# Around a glutamine: tuning a nanobody against ferrous iron transport protein A

A glutamine sits on an exposed strand of ferrous iron transport protein A from Ignisphaera aggregans, and the nanobody in this story hydrogen-bonds to both its side chain and its backbone. All structures here are computed, so every effect on binding is a prediction rather than a measurement.

The target: MASNSSIATLESLARNTKFKIKDIIAGHGLKQRLLQMGFVPGTEGFVVNNTGGHVVVYIRNSQVGISKGIAKKIYVEIV

The starting nanobody: QVQLQESGGGLVQAGGSLRLSCAASGSNFRVINMGWYRQAPGKQRELLASILDNGNTNYADSVKDRFTISRDNAKNTVYLQINSLKPEDTAVYYCNSIVRLSGDRLGNYWGQGTQVTVSS

A model of the two together, with the target as the first chain:
């Protein structure tokens, strides 16, 4: 039973999937770094590439790469 | 640990061309993605072109007819050929790179920028 939205981890998204950041579930230091990189709740982006042990996204007018481990901690709504 | 250095900017007349270069240097890294951005005074920084380690390129619609991104993997260097320049192309041009560091960490790095000024 879904609550009227499609929530997933960023790591699970295929190339070209558009998303909106919902939450980051990480320790304080990593969360602050991700916020500074543009992973702020409410921000939209899309997946540029999701192969090879990392995810590249376009967010806040730039391409940003993060490891799959970190991408598993970023929760998004598919839009 | 990784530094990006842009070069090739300068003053050029409208209709002219420049070739921008961006070299990545440091130790224990491998380039995943390199891209060129620009920022004119009072405007947001915008992505112009990027190239992935698999060779795939992407271009902003506003420049796809006039700009070409390429790279030399052996030198960890990306180039932007910018042709048919117009006064509205005047901006600071920035290089950005996504790299793999030791321990499977990723780094996201920016250069300091190179000025391109197009006179009419």
């Amino acid at each position: 039973m879904a609550s009227n939205s499609s929530i997933a981890t960023l790591e699970s998204l295929a190339r070209n999937t558009k998303f909106k950041i919902k939450d980051i579930i990480a320790g304080h230091g990593l969360k602050q770094r991700l916020l500074q990189m543009g992973f702020v709740p409410g921000t939209e982006g899309f997946v540029v590439n999701n192969t090879g042990g990392h995810v590249v996204v376009y967010i806040r007018n730039s391409q940003v790469g993060i490891s799959k481990g970190i991408a598993k901690k970023i929760y998004v709504e598919i839009v | 640990q990784v530094q990006l250095q842009e070069s090739g900017g300068g003053l050029v007349q409208a209709g002219g061309s420049l070739r921008l270069s961006c070299a990545a240097s440091g130790s224990n890294f491998r380039v995943i993605n390199m891209g060129w951005y620009r920022q004119a005074p009072g405007k947001q920084r915008e992505l112009l072109a990027s190239i992935l380690d698999n060779g795939n390129t992407n271009y902003a619609d506003s420049v796809k007819d006039r700009f070409t991104i390429s790279r030399d993997n052996a030198k960890n260097t990306v180039y932007l050929q910018i042709n048919s320049l117009k006064p509205e192309d005047t901006a600071v041009y920035y290089c950005n790179s996504i790299v793999r560091l030791s321990g499977d960490r990723l780094g996201n790095y920016w250069g300091q920028g190179t000025q391109v000024t197009v006179s009419s």

Numbering runs sequentially along each chain, with no antibody scheme. The glutamine is target Gln63, and its hydrogen-bond partners are binder Asn33, Tyr37 and Ser50. All three binding loops (CDR1, CDR2 and CDR3) reach the target, as does part of the framework. Each mutant is compared with its parent, the best design so far.

## I98L

Can leucine replace isoleucine in CDR3? Predicted affinity decreases sharply. Binder Ile98 rests against target Val56, Gln63, Val64 and Gly65, whereas the mutant cannot be placed reliably. Leucine is the same size but branches farther from the backbone, so shape probably matters here.

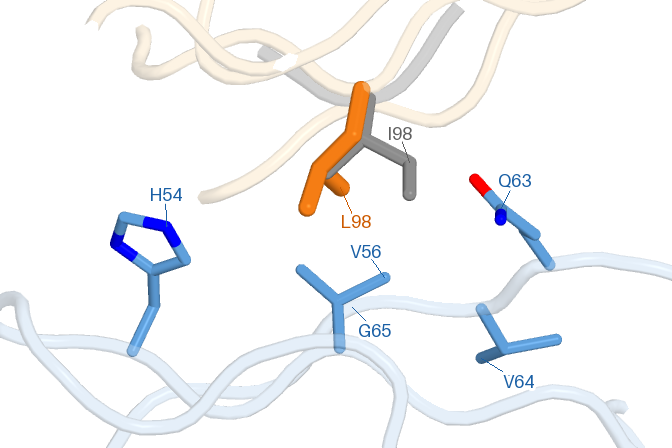
I98L near target His54, Val56, Gln63, Val64 and Gly65, with the old side chain gray, the new one orange and target residues blue. Each close-up shows one of several predicted models, with close polar atoms joined by dashes; the discussion ignores those that don't recur across predictions.

## N108S

What if binder Asn108, also in CDR3, shrinks to serine? The mutant scores below the parent. Asparagine hydrogen-bonds to the backbone of target Gly65, and with serine the binding mode becomes uncertain. The shorter side chain may not reach that backbone.

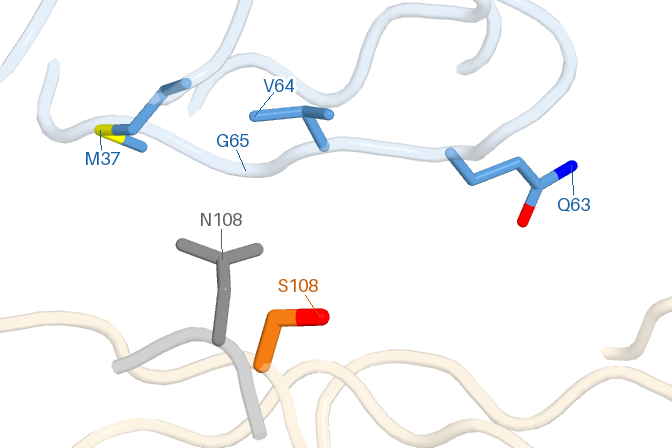
N108S beside target Met37, Gln63, Val64 and Gly65.

## L52Y

How does an aromatic ring fare in CDR2? It underperforms badly in silico. Binder Leu52 leans on target Asn49, but no dependable arrangement emerges with tyrosine. Its ring may be too bulky for this spot.

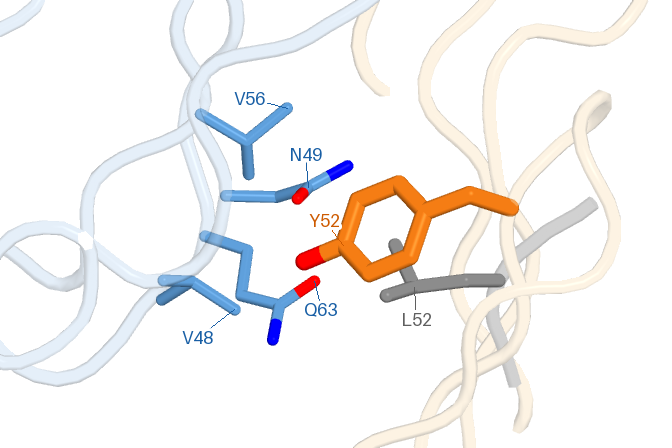
L52Y with target Val48, Asn49, Val56 and Gln63.

## N96S

What does serine do at the base of CDR3? Predicted affinity increases, and N96S is carried forward. Binder Asn96 only grazes target Gln63, and serine makes no lasting contact, while binder Leu106 loses its packing against target His54. These contacts do not explain the gain, though a smaller residue might ease crowding.

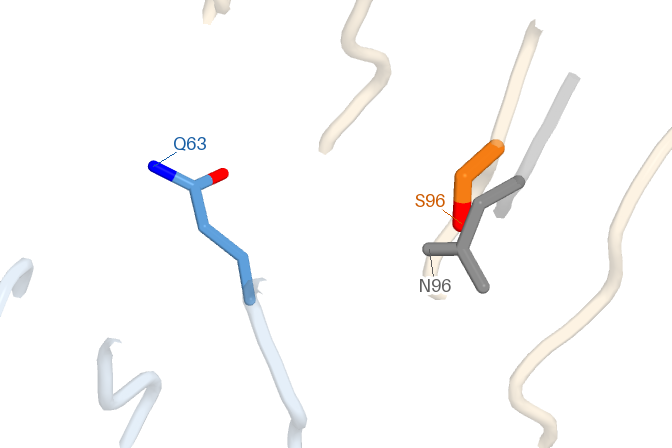
N96S next to target Gln63.

## N108L

Can a hydrocarbon stand in for binder Asn108? Leucine scores far below the parent. It resembles asparagine in outline, but its side chain cannot hydrogen-bond to the backbone of target Gly65. That loss may be why the modelled complex becomes unreliable.

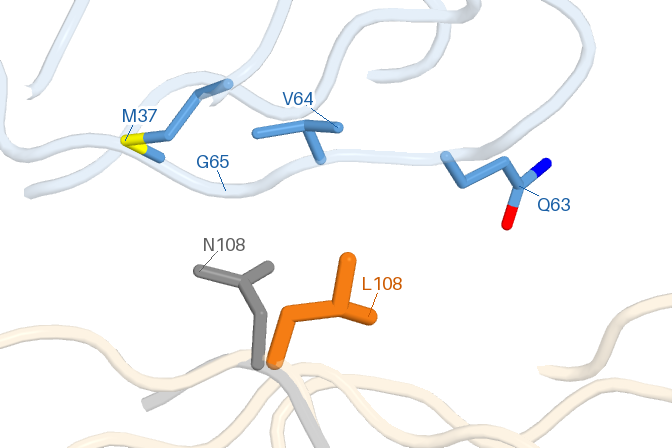
N108L laid onto the parent's pose, near target Met37, Gln63, Val64 and Gly65.

## L101Y

What happens when binder Leu101 in CDR3 becomes tyrosine? The mutant outperforms the parent in silico, so L101Y joins N96S. Neither side chain touches the target consistently, but binder Leu106 regains its contact with target His54. An indirect effect on loop shape is plausible.

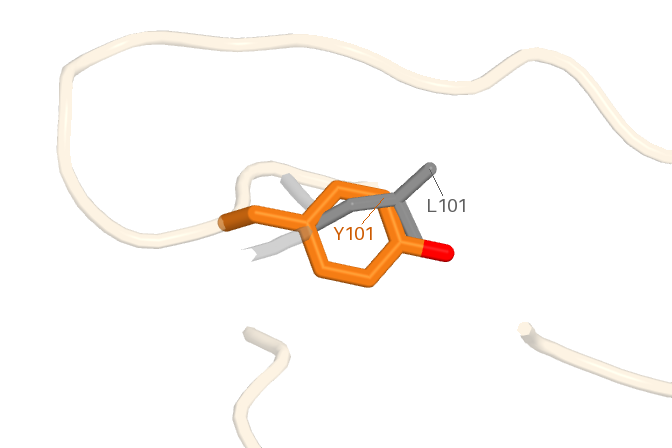
L101Y, with no target residue close enough to be drawn.

## L106I

Does moving a methyl branch matter at binder position 106 in CDR3? Predicted affinity increases greatly, and this mutant becomes the parent. Leucine at this stage contacts target His54, Gly65 and Ile66; isoleucine keeps these and also meets Ser67. Branching near the backbone seems to suit this stretch of the target, even though binder Arg100 loses its hydrogen bond to target His54.

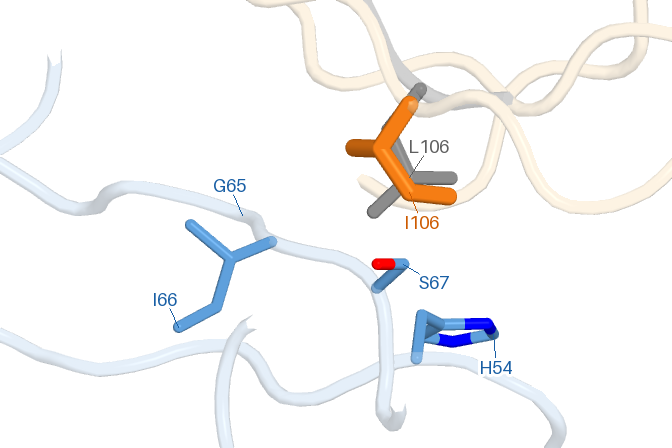
L106I against target His54, Gly65, Ile66 and Ser67.

## I32L

What about the reverse swap in CDR1? It falls far below the parent in the predictions. Binder Ile32 lies against target His54, and the leucine version has no well-defined placement. Shifting the branch may spoil the fit to the histidine ring.

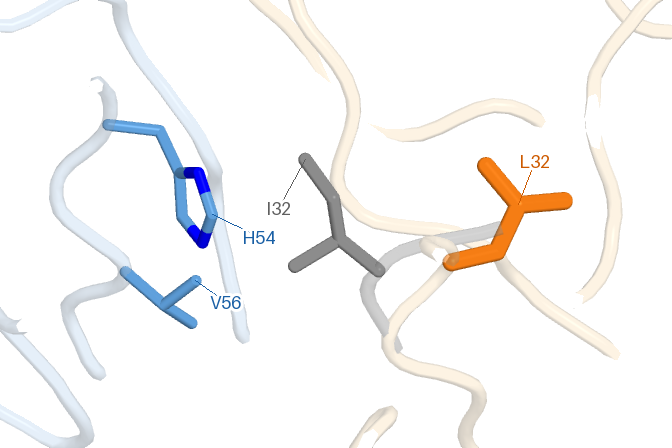
I32L overlaid on the parent's pose, with target His54 and Val56.

## I106V

Can binder Ile106 spare a carbon? Predicted affinity is essentially unchanged, and the parent keeps isoleucine. Valine still covers target Gly65, Ile66 and Ser67 but no longer reaches His54. That contact therefore looks dispensable here, while the branching shared by valine and isoleucine may count for more.

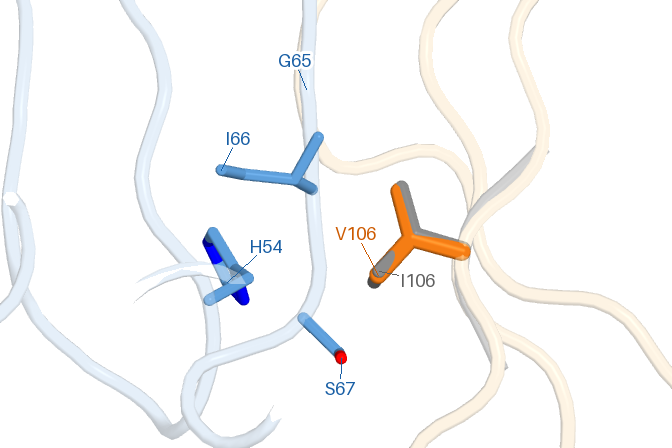
I106V beside target His54, Gly65, Ile66 and Ser67.

## I106G

And if that side chain goes altogether? Predicted affinity decreases steeply. Glycine has nothing to replace isoleucine's packing against target His54 and Gly65 through Ser67, and the model settles on no convincing complex. Extra loop flexibility could add to the cost.

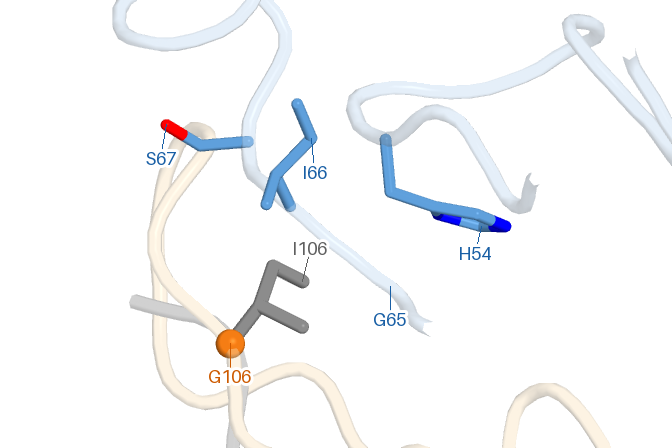
I106G placed on the parent's pose, near target His54, Gly65, Ile66 and Ser67.

## I32Y

How does tyrosine do in place of binder Ile32? It underperforms by a wide margin in silico. A ring could in principle stack on target His54, where isoleucine packs, but the prediction gives no trustworthy geometry. The space may call for something more compact.

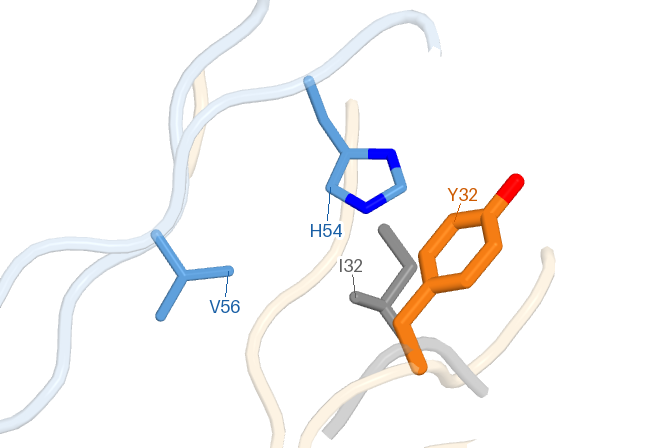
I32Y superimposed on the parent's pose, with target His54 and Val56.

## I98N

What if binder Ile98 turns polar? The mutant scores far below the parent. Asparagine hydrogen-bonds to the backbone of target Gln63 and Gly65 and still lies against Val64 and Gly65, but gives up packing with Val56 and Gln63. The new bonds apparently cannot repay the lost fit and the cost of taking an amide out of water.

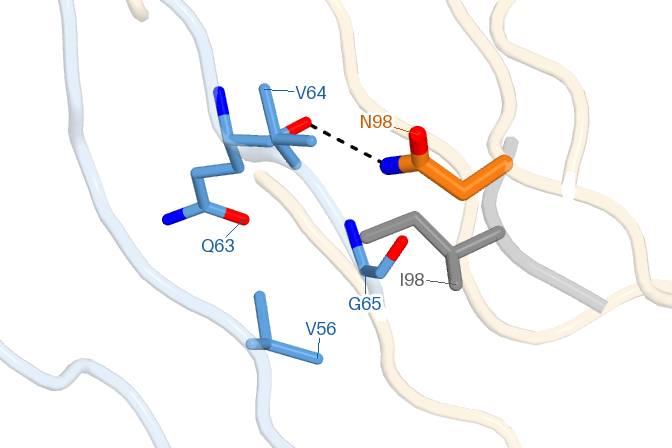
I98N among target Val56, Gln63, Val64 and Gly65.

## I32S

Would a small polar residue suit binder position 32? Predicted affinity decreases. Serine trades isoleucine's packing against target His54 for a hydrogen bond to it. Binder Arg100 gains packing with that histidine and a bond to the backbone of target Gly52, while binder Leu52 loses hold of target Asn49. The new contacts may explain why serine costs less than leucine or tyrosine.

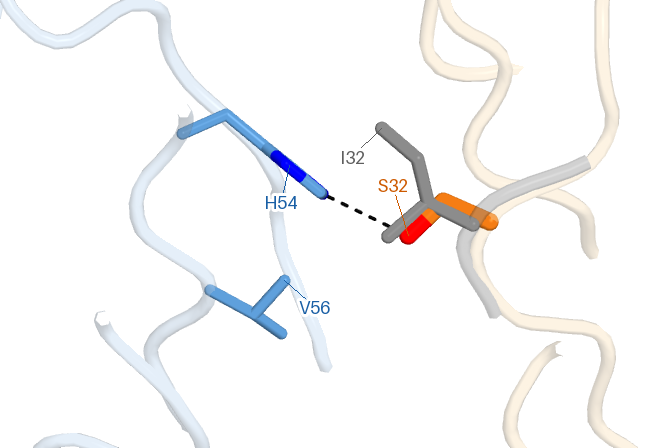
I32S next to target His54 and Val56.

## N56S

Does shortening binder Asn56 in CDR2 make a difference? The mutant scores level with the parent and is not kept. Asparagine just brushes target Arg15, and serine has no persistent contact, as befits a position at the rim of the interface.

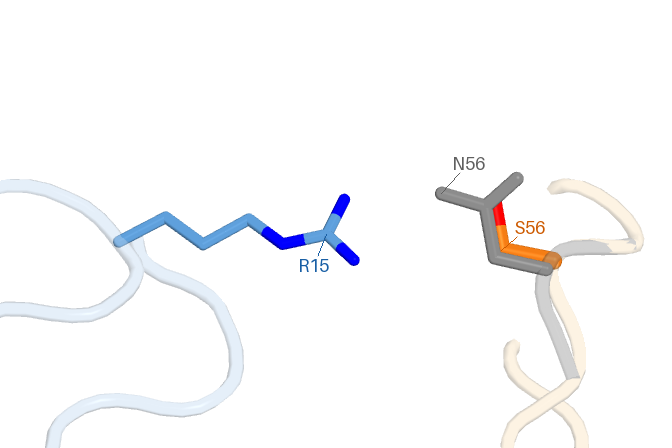
N56S near target Arg15.

## N108I

How does isoleucine fare at binder position 108? Predicted affinity drops a long way. Its side chain cannot supply asparagine's hydrogen bond to the backbone of target Gly65, and the nanobody's placement is doubtful. Unlike at position 106, the choice between leucine and isoleucine seems to matter little.

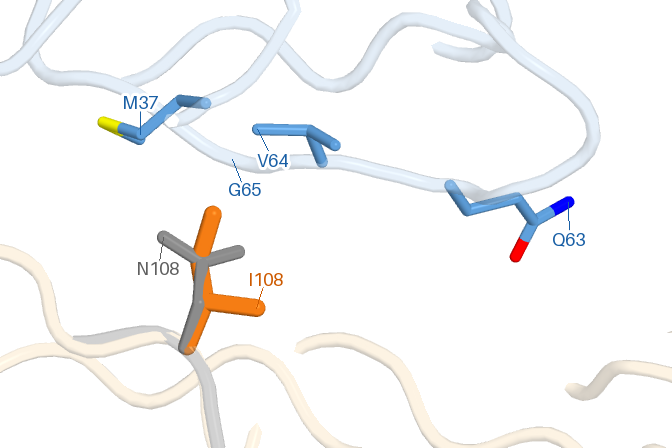
N108I laid onto the parent's pose, beside target Met37, Gln63, Val64 and Gly65.

## S50T

Is there room for a methyl group on binder Ser50 in CDR2? Threonine underperforms serine in silico. The hydrogen bond to target Gln63 fades to a glancing contact, and binder Leu52 stops packing against target Asn49. Threonine still has a hydroxyl, so the methyl may be forcing it out of line.

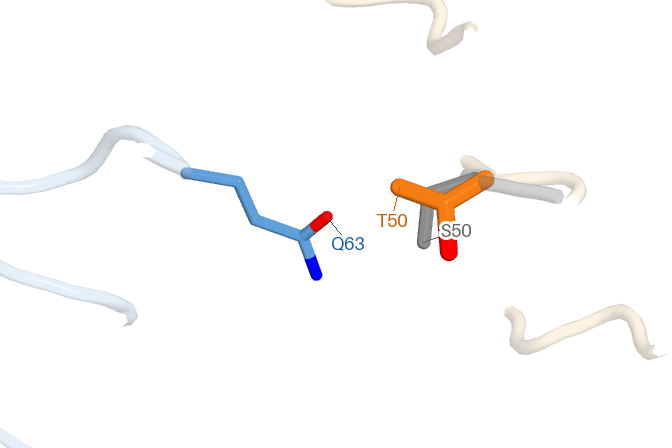
S50T beside target Gln63.

## N108R

What about a long, charged side chain at binder position 108? Arginine scores far below asparagine. The parent's bond to the backbone of target Gly65 gives way to an unresolved binding mode. Arginine can donate hydrogen bonds, so this position probably also demands the appropriate length and geometry.

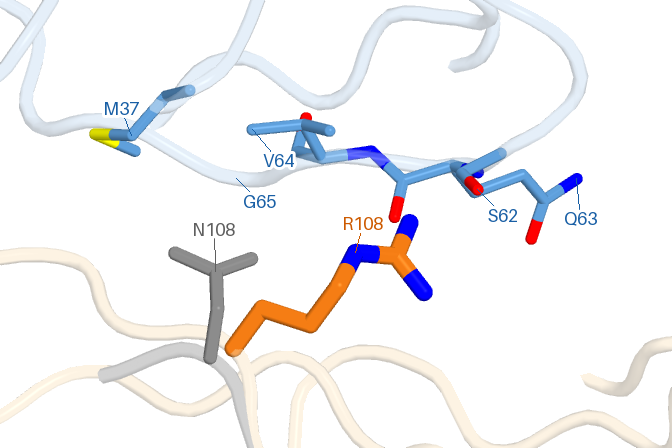
N108R overlaid on the parent's pose, with target Met37 and Ser62 through Gly65.

## R100K

Can lysine take over from binder Arg100 in CDR3? Predicted affinity holds steady, and arginine stays. Both positively charged side chains merely skim target Gly53 and His54. Binder Gln44, in the framework, picks up a hydrogen bond to target Asn61, with no evident net benefit.

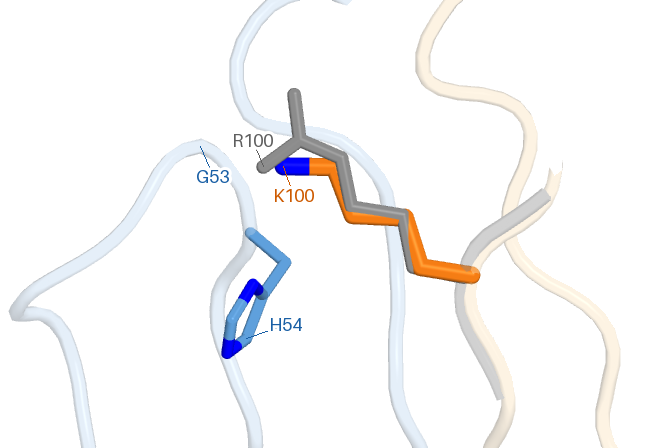
R100K near target Gly53 and His54.

## I106M

What does methionine do at binder position 106? It underperforms heavily in silico. It touches target His54, Gly65, Ile66 and Ser67 just as isoleucine does, and binder Trp110 even gains packing against target Ser62, so the contacts leave the drop unexplained. A flexible, unbranched chain may cost more to hold in place than isoleucine or valine.

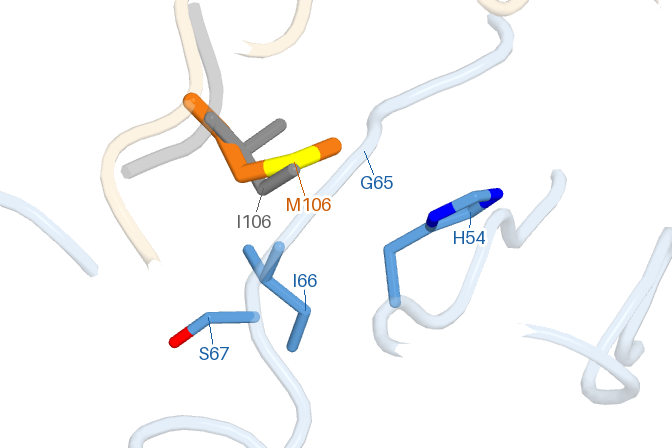
I106M against target His54, Gly65, Ile66 and Ser67.

## N96S + L101Y + L106I

The best design carries N96S + L101Y + L106I, all in CDR3, and its predicted affinity is far above that of the starting nanobody. Its interface is modelled with confidence.

The final sequence: QVQLQESGGGLVQAGGSLRLSCAASGSNFRVINMGWYRQAPGKQRELLASILDNGNTNYADSVKDRFTISRDNAKNTVYLQINSLKPEDTAVYYCSSIVRYSGDRIGNYWGQGTQVTVSS

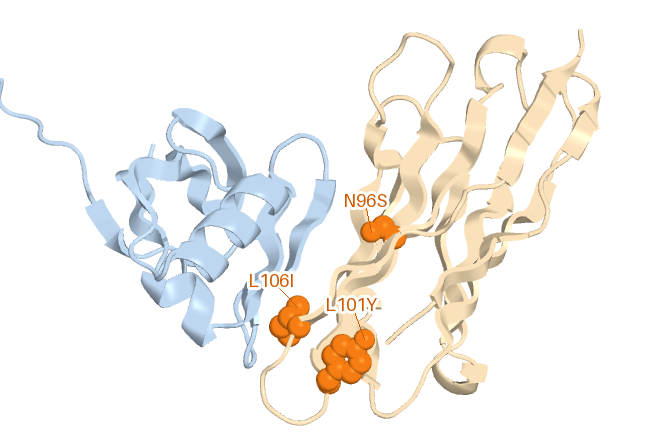
The final complex, with the target pale blue, the binder pale orange and the side chains of N96S + L101Y + L106I as orange spheres.

## What this target wants from a binder

The predictions favor compact hydrophobic side chains that branch close to the backbone. Binder Ile98 covers target Val56 and Gln63 through Gly65, binder Ile32 meets target His54, and isoleucine or valine at binder position 106 lies along target Gly65 through Ser67. Leucine scores far below isoleucine at each of these positions, so hydrophobicity alone appears insufficient.

They also favor short, precisely placed polar groups: binder Asn108 for the backbone of target Gly65, and binder Ser50 for target Gln63. Binder Asn33, Tyr37 and Leu47 complete the surroundings of that glutamine, though no mutant tests them. At binder position 52, facing target Asn49, leucine is preferred to tyrosine.

Away from direct contact, the models favor binder Ser96 and Tyr101, perhaps through loop shape, while binder positions 56 and 100 tolerate the conservative swaps tried. The changes to avoid are tyrosine at binder positions 32 and 52, threonine at 50, glycine or methionine at 106, and replacing Asn108. Nor do the predictions reward trading the close packing of binder Ile32 or Ile98 for new hydrogen bonds.